# Substitutions in a nanobody against UPF0235 protein EF513_02405

The target is UPF0235 protein EF513_02405, from the Rickettsiales endosymbiont of Stachyamoeba lipophora: MVRGLGLFQEYLPFQIIDNYILLLVKASPNAAKNNFGKMLEIASGKWAVKIMVTAKPKDNEANEAIIKFLSEFLKIAKSKIAIITGNTSKIKTVKINENSPEVVIRLKSLL

The starting binder is a 118-residue nanobody: QVQLQESGGGLVQAGGSLRLSCAASAALSRFVPAGWYRQAPGKERAAAAAATRSGNTIAADSVKGRFTISRDNAKNTVYLQMNSLKPEDTAVYYCAAMLGESPSDQYWGQGTQVTVSS

In silico complex, binder last:
């Protein structure tokens, strides 16, 4: 059961659930530097955040780079971050096993 | 405390247009996102449209192509341009905004009635 904890949650690239966060990501490997891109609608009513990484498009390398980048951005351990769907796809669902106020505020800064 | 005040509601014939305004007592840059909910008679309050600080716009399927949201940072005001109005758009429209520097702070206006007659 998913519980909405904020305004417009069904239209945001992340959903805050009781003890974790789901983040929808569009991966962009082979970038000049690691960075966030703009939020984009990948399908009707489905929003993702673009994450650019310098890693090669090999899925393991890009996936590890995304987890490391998010770990640094959110200031949480890599072990709290997992790609749960889309391991071989540009569109990935990331589970963040942390819903502290600080993590939520950092994610909101991408909007 | 942040206050949101709606204006621009009223009675309009089907096919007509209205522009709603939501004036904020604080800088719009503090909100991620800000936008509009509506509550039709006998229905639950539902999101209609919103704009993120970064410029993305969100609209419910039922209003896409007819409603356009915009932000005027100089006036701290969010606008909802409603075109091609239908009787099913009849609702109380609420301005709502989520504060970016807080995990959970959110603000609501008092609501403005929009009535679309056939």
């Amino acid at each position: 059961m998913v519980r909405g904890l904020g305004l417009f949650q069904e239209y945001l690239p992340f959903q805050i659930i009781d003890n974790y966060i789901l983040l929808l990501v569009k991966a962009s490997p082979n970038a000049a530097k690691n960075n966030f891109g703009k939020m984009l609608e990948i399908a009707s009513g489905k929003w993702a955040v673009k994450i650019m990484v310098t890693a090669k498009p090999k899925d393991n390398e890009a996936n590890e780079a995304i987890i490391k980048f998010l770990s640094e951005f959110l200031k949480i351990a890599k072990s709290k971050i997992a790609i749960i769907t889309g391991n071989t796809s540009k569109i990935k669902t990331v589970k963040i096993n942390e819903n502290s106020p600080e993590v939520v505020i950092r994610l909101k800064s991408l909007l | 405390q942040v206050q949101l005040q709606e204006s621009g509601g009223g009675l309009v014939q089907a096919g007509g247009s209205l522009r709603l305004s939501c004036a904020a007592s604080a800088a719009l840059s503090r909100f991620v996102p800000a936008g509009w909910y509506r509550q039709a008679p006998g229905k639950e309050r539902a999101a209609a449209a919103a704009a993120t600080r970064s410029g993305n716009t969100i609209a419910a399927d039922s209003v896409k192509g007819r409603f356009t949201i915009s932000r005027d940072n100089a006036k701290n005001t969010v606008y909802l341009q409603m075109n091609s109005l239908k009787p099913e758009d009849t609702a109380v429209y609420y301005c709502a905004a989520m504060l970016g520097e807080s995990p959970s702070d959110q603000y609501w206006g008092q609501g403005t009635q929009v009535t679309v007659s056939s």

Numbering is sequential along each chain and follows no antibody scheme. All structures and binding outcomes here are computed, not measured.

## The site

A hydrophobic stretch of the target, including L7, F8 and Y11, lies against the binder's framework and adjoining loops. The binder's CDR2 hydrogen-bonds to the backbone of target M39 and L111, while CDR3 meets the target helix bearing P101, V104, I105 and K108.

Each trial modifies the working design, the best so far, and only improvements are carried forward.

## Trial 1: G35→L

Relative to the starting design, G35→L makes the nanobody a far poorer predicted binder. Glycine in CDR1 only grazes target F8. Leucine reaches target F8 and Y11, but binder Y37 and A47 lose their packing against F8. Despite new contacts elsewhere, the added bulk probably disturbs how that ring sits.

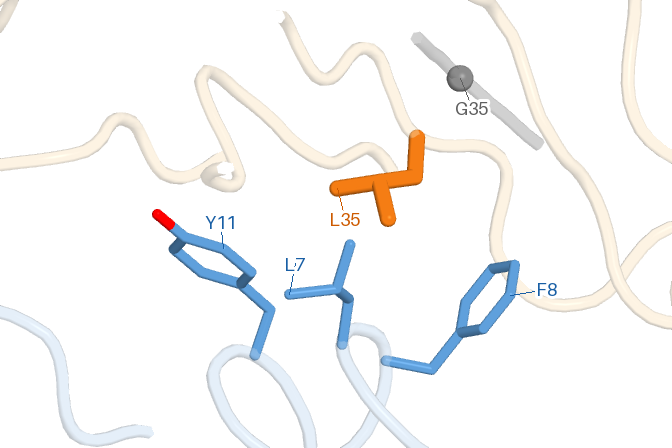
G35→L near target L7, F8 and Y11, with the old side chain gray, the new one orange and target residues blue. Here and below, any dashes link polar atoms that lie close in one sampled model; the text goes by what most predictions agree on, which may be fewer bonds.

## Trial 2: T52→M

With T52→M, predicted binding holds about level. Threonine in CDR2 touches target L111 and hydrogen-bonds to its backbone. Methionine gives up the bond but rests against both target M39 and L111, plausibly an even trade.

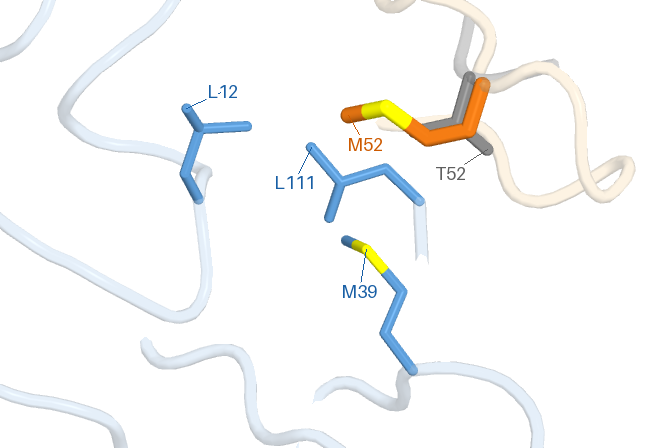
T52→M with target L12, M39 and L111.

## Trial 3: P33→M/L99→A

Carrying P33→M/L99→A, the binder is expected to attach less firmly. Methionine in CDR1 keeps proline's contact with target F8, while alanine in CDR3 loses the backbone hydrogen bond to target K108. Binder R53 and N56 also lose hydrogen bonds. These losses may explain the decline, but this trial cannot separate the substitutions.

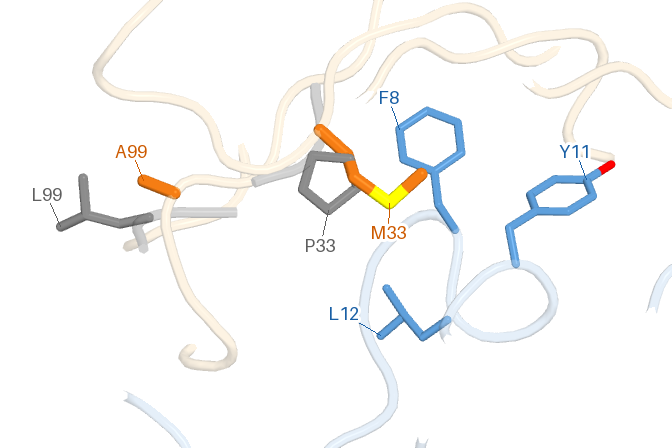
P33→M/L99→A with target F8, Y11 and L12.

## Trial 4: E101→F/Y107→L

It would seem that E101→F/Y107→L leaves predicted affinity far lower. The original CDR3 residues merely brush target I105 and L7, respectively. The variant cannot be placed reliably on the target, so contacts offer no explanation.

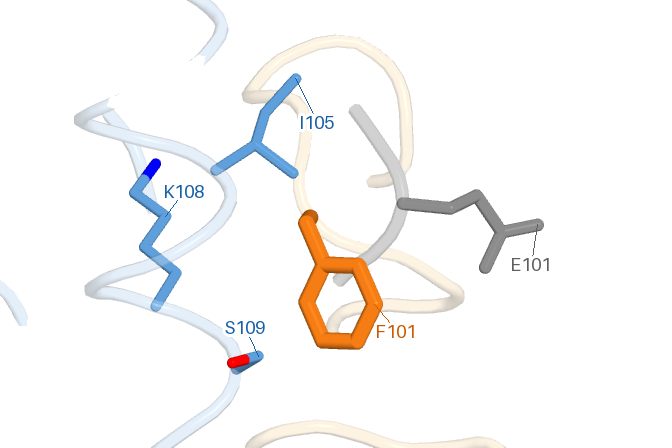
E101→F with target I105, K108 and S109.

## Trial 5: G100→A/Q106→N

The G100→A/Q106→N variant is predicted to bind more tightly than the working design. In CDR3, asparagine keeps glutamine's contact with target L7 and adds a hydrogen bond to the backbone of target L5. Alanine, like glycine, only skims target I105 and K108. The shorter amide is the likelier contributor, though neither substitution is tested alone. Both are carried forward.

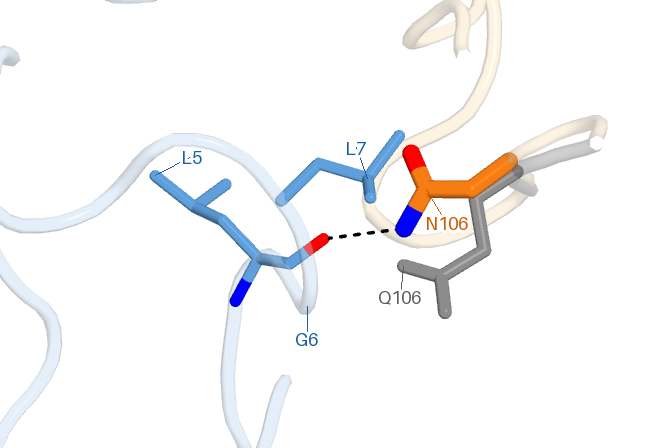
Q106→N with target L5, G6 and L7.

## Trial 6: T52→D/N56→D

Under T52→D/N56→D, modelled binding is worse. In CDR2, D56 forms a salt bridge with target K38, replacing asparagine's packing and hydrogen bond at target M39. Binder positions 52 and 54 both lose their hydrogen bonds to target L111. The new charge pair apparently cannot repay the lost backbone bonds.

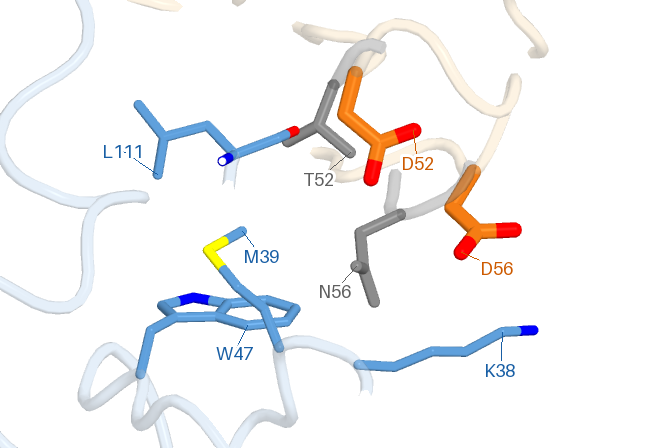
T52→D/N56→D with target K38, M39, W47 and L111.

## Trial 7: V32→L/S54→T

Relative to the working design, V32→L/S54→T gives a poorer predicted binder. Leucine in CDR1 loosens valine's contact with target K108 and L111, and threonine in CDR2 loses serine's hydrogen bonds to target L111. Either larger side chain may fit badly around the end of the target chain.

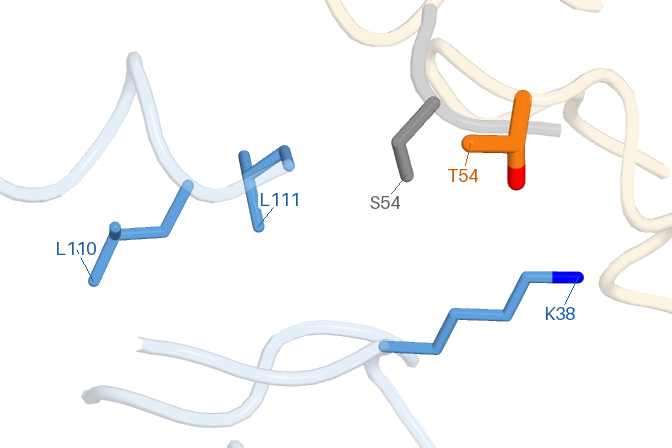
S54→T with target K38, L110 and L111.

## Trial 8: V32→A

V32→A moves computed binding in no clear direction. Alanine still meets target L111 but no longer reaches K108, suggesting that valine's contact with that lysine contributes little. The working design keeps valine.

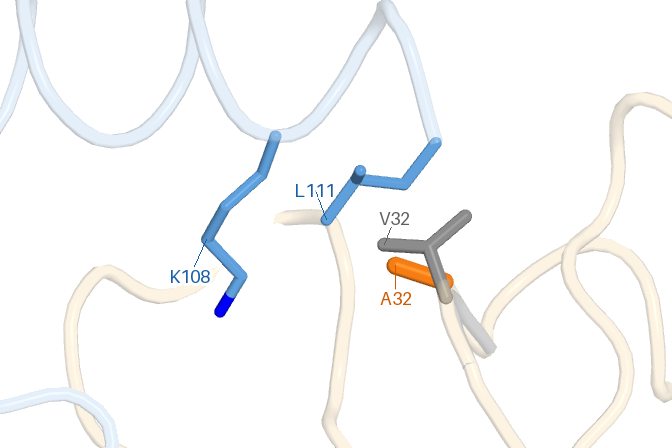
V32→A with target K108 and L111.

## Trial 9: V32→I/L99→K

Carrying V32→I/L99→K, the binder is predicted to attach far less firmly. Isoleucine touches target L111 but not K108, as alanine does, and binder T52 loses its hydrogen bond to L111. Lysine retains leucine's backbone bond to target K108 but may bring like charges together. The contacts alone do not explain so large a drop.

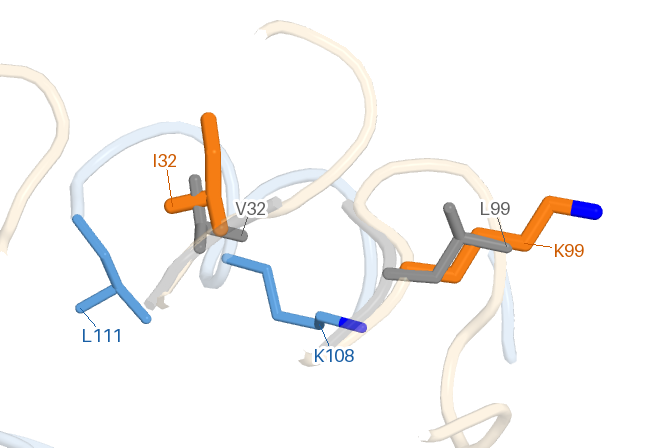
V32→I/L99→K with target K108 and L111.

## Trial 10: P103→A

P103→A seems to leave predicted affinity where it was. This CDR3 proline nestles against target V2, P101, V104 and I105. Alanine keeps all but I105, so a small side chain appears sufficient.

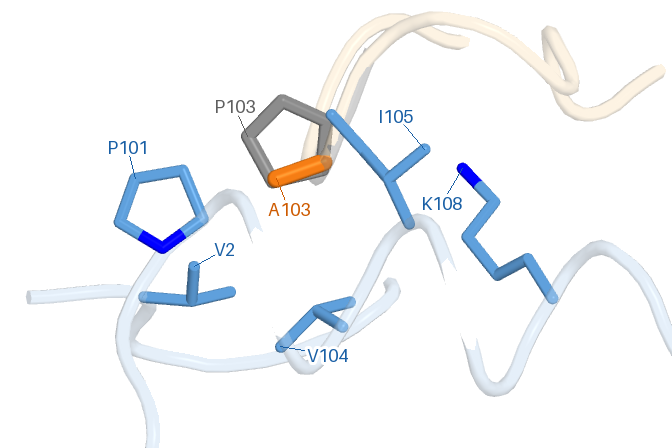
P103→A with target V2, P101, V104, I105 and K108.

## Trial 11: D105→E

Taken alone, D105→E is expected to give binding about as tight as the working design's. Neither acid at this CDR3 position makes lasting contact with the target, which probably explains the tolerance.

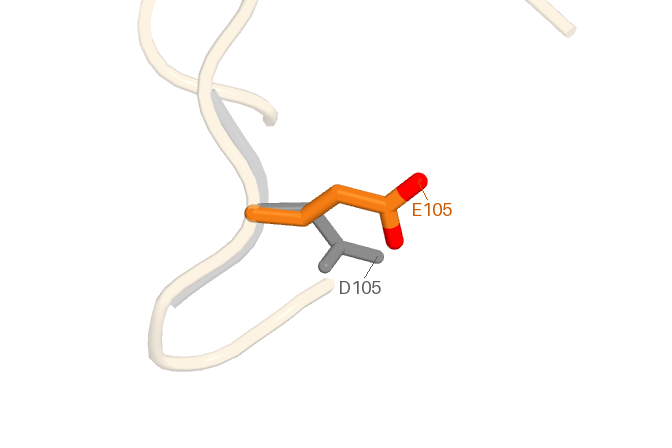
D105→E, with no target residue close enough to draw.

## Trial 12: A50→F/G55→K

Under A50→F/G55→K, computed binding is essentially unaffected. In CDR2, phenylalanine extends alanine's contact with target F8 to Y11 and L12. Lysine lies against target W47, whereas glycine only grazes target K38. Binder N56, however, loses its packing and hydrogen bond at target M39, so gains and losses may cancel.

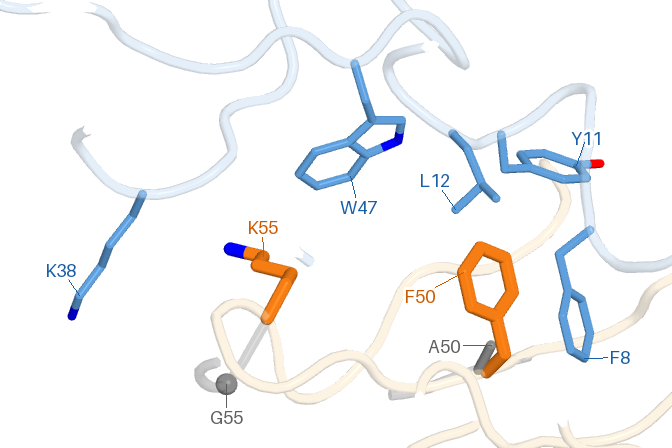
A50→F/G55→K with target F8, Y11, L12, K38 and W47.

## Trial 13: I58→V/L99→I

Compared with the working design, I58→V/L99→I makes a poorer predicted binder. The shorter valine in CDR2 keeps target Y11 and W47 but loses M39. Isoleucine at binder position 99 preserves the backbone bond to target K108. Lost hydrophobic contact could be responsible, as could the altered branching in CDR3.

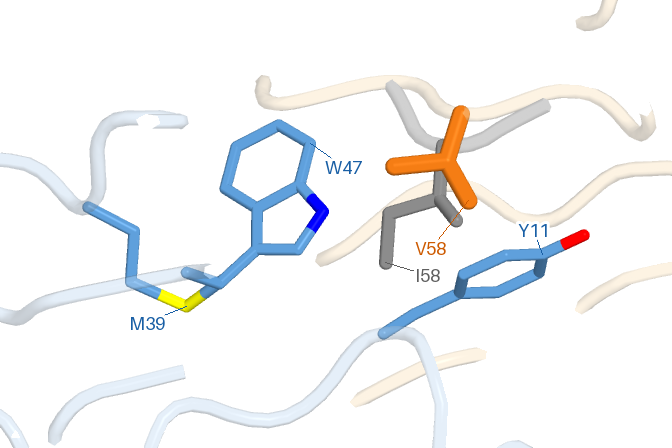
I58→V with target Y11, M39 and W47.

## Trial 14: T52→Y

With T52→Y, predicted binding moves downward. Tyrosine keeps contact with target M39 and L111, adds L12, and hydrogen-bonds to the backbone of target Y11 instead of L111. Binder D61 also loses its bond to target S44. Since methionine is tolerated here without the L111 bond, the rigid ring may be shifting the interface.

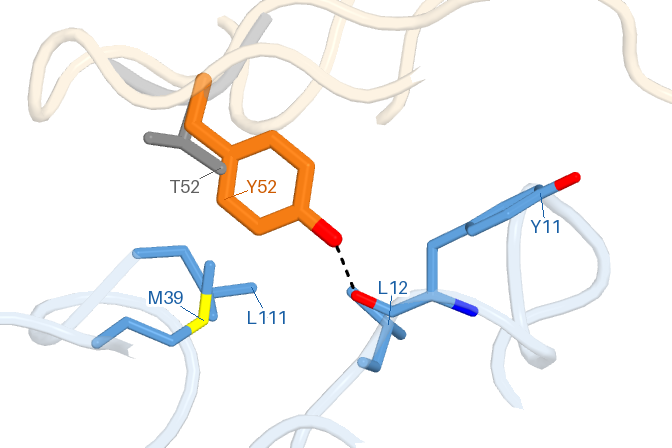
T52→Y with target Y11, L12, M39 and L111.

## Trial 15: S54→N/I58→E

Carrying S54→N/I58→E, the binder is expected to hold less firmly. Asparagine keeps serine's bonds to target L111 and adds one to the L110 backbone. Glutamate hydrogen-bonds to target W47, but loses isoleucine's contact with M39 and sits near target E41. Repulsion in a largely hydrophobic patch plausibly outweighs the new bonds.

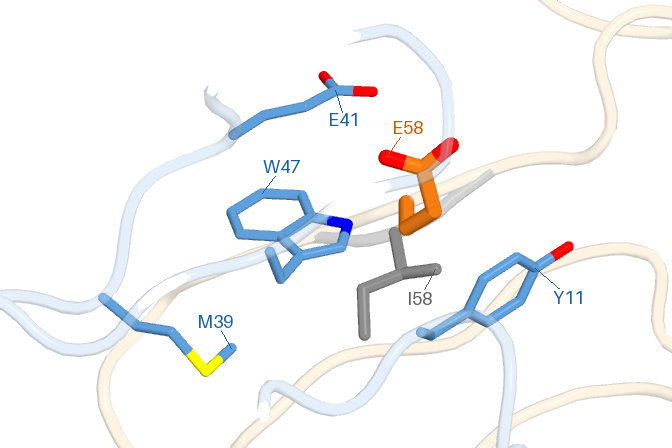
I58→E with target Y11, M39, E41 and W47.

## Trial 16: P103→L

P103→L appears to leave modelled affinity lower. Leucine meets target V2, P101, V104 and I105 just as proline does, while binder A47 loses contact with target Y11. Because alanine is tolerated, excess bulk is a likelier cause than loss of the proline ring.

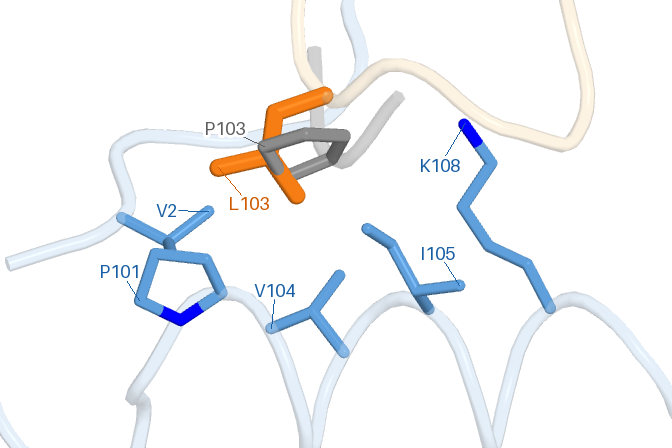
P103→L with target V2, P101, V104, I105 and K108.

## Trial 17: P33→M

Taken alone, P33→M is predicted to tighten binding. The longer, flexible side chain keeps target F8 and also reaches L12, probably covering more hydrophobic surface. This points to L99→A as the liability in trial 3, although the backgrounds differ. M33 joins the working design.

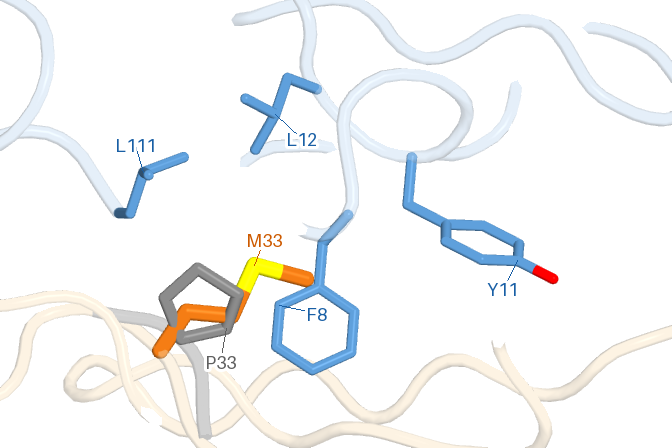
P33→M with target F8, Y11, L12 and L111.

## Trial 18: A34→V/I58→L

Under A34→V/I58→L, predicted binding is about unchanged. Either residue at CDR1 position 34 scarcely meets target F8. Leucine keeps target Y11 and W47 but loses M39, perhaps offset as binder M33 reaches target L111 and the backbone of binder A60 bonds to target Y11.

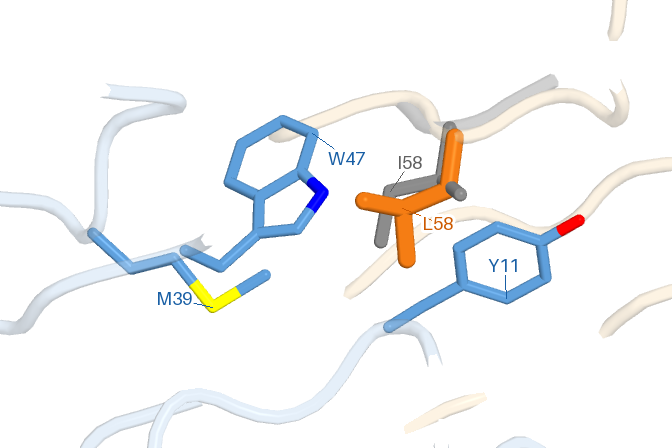
I58→L with target Y11, M39 and W47.

## Trial 19: S104→T

Relative to the working design, S104→T makes a roughly equivalent predicted binder. Serine in CDR3 only skirts target G4, L5 and K108, and threonine adds a glancing approach to V2. The extra methyl group seems to find little to grip.

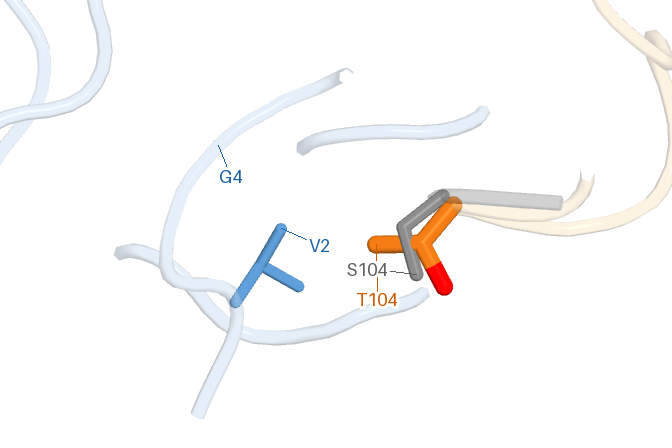
S104→T with target V2 and G4.

## The final design: P33→M/G100→A/Q106→N

The best design overall is the one from trial 17: QVQLQESGGGLVQAGGSLRLSCAASAALSRFVMAGWYRQAPGKERAAAAAATRSGNTIAADSVKGRFTISRDNAKNTVYLQMNSLKPEDTAVYYCAAMLAESPSDNYWGQGTQVTVSS

It is predicted to bind far better than the starting design, and its interface is modelled with confidence.

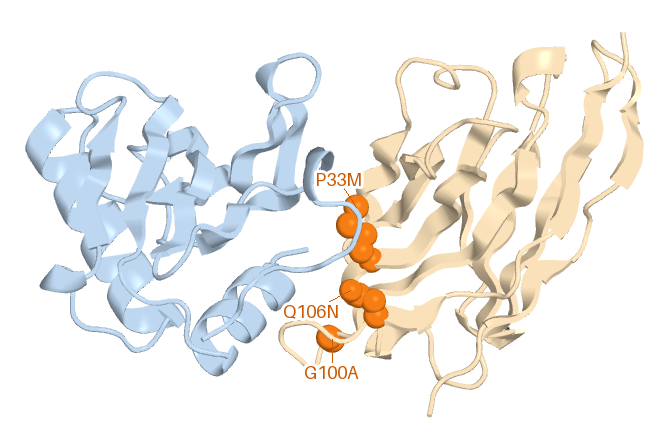
The final complex, with the target pale blue, the binder pale orange and the side chains of P33→M/G100→A/Q106→N as orange spheres.

## What this target wants from a binder

The predictions favor hydrophobic cover for target L7, F8 and L12, supplied by binder M33, Y37, A47, A50, A96, M98 and W108, with glycine leaving room at position 35. Binder position 58 suits isoleucine or leucine against target Y11 and W47, while binder K64 pairs with target E41.

Around that core, they favor hydrogen bonds to the target's backbone from short polar side chains: binder T52 and S54 to L111, N56 to M39, and N106, introduced together with A100, to L5. At the target helix, the backbones of binder L99 and S102 hold K108, and binder position 103 suits a compact proline or alanine.

The predictions argue against leucine at binder positions 35 and 103 and tyrosine at 52. Paired substitutions also caution, less conclusively, against acids at 52, 56 and 58, against replacing L99, and against V32→L/S54→T and E101→F/Y107→L. New contacts are expected to help most when the existing ones survive.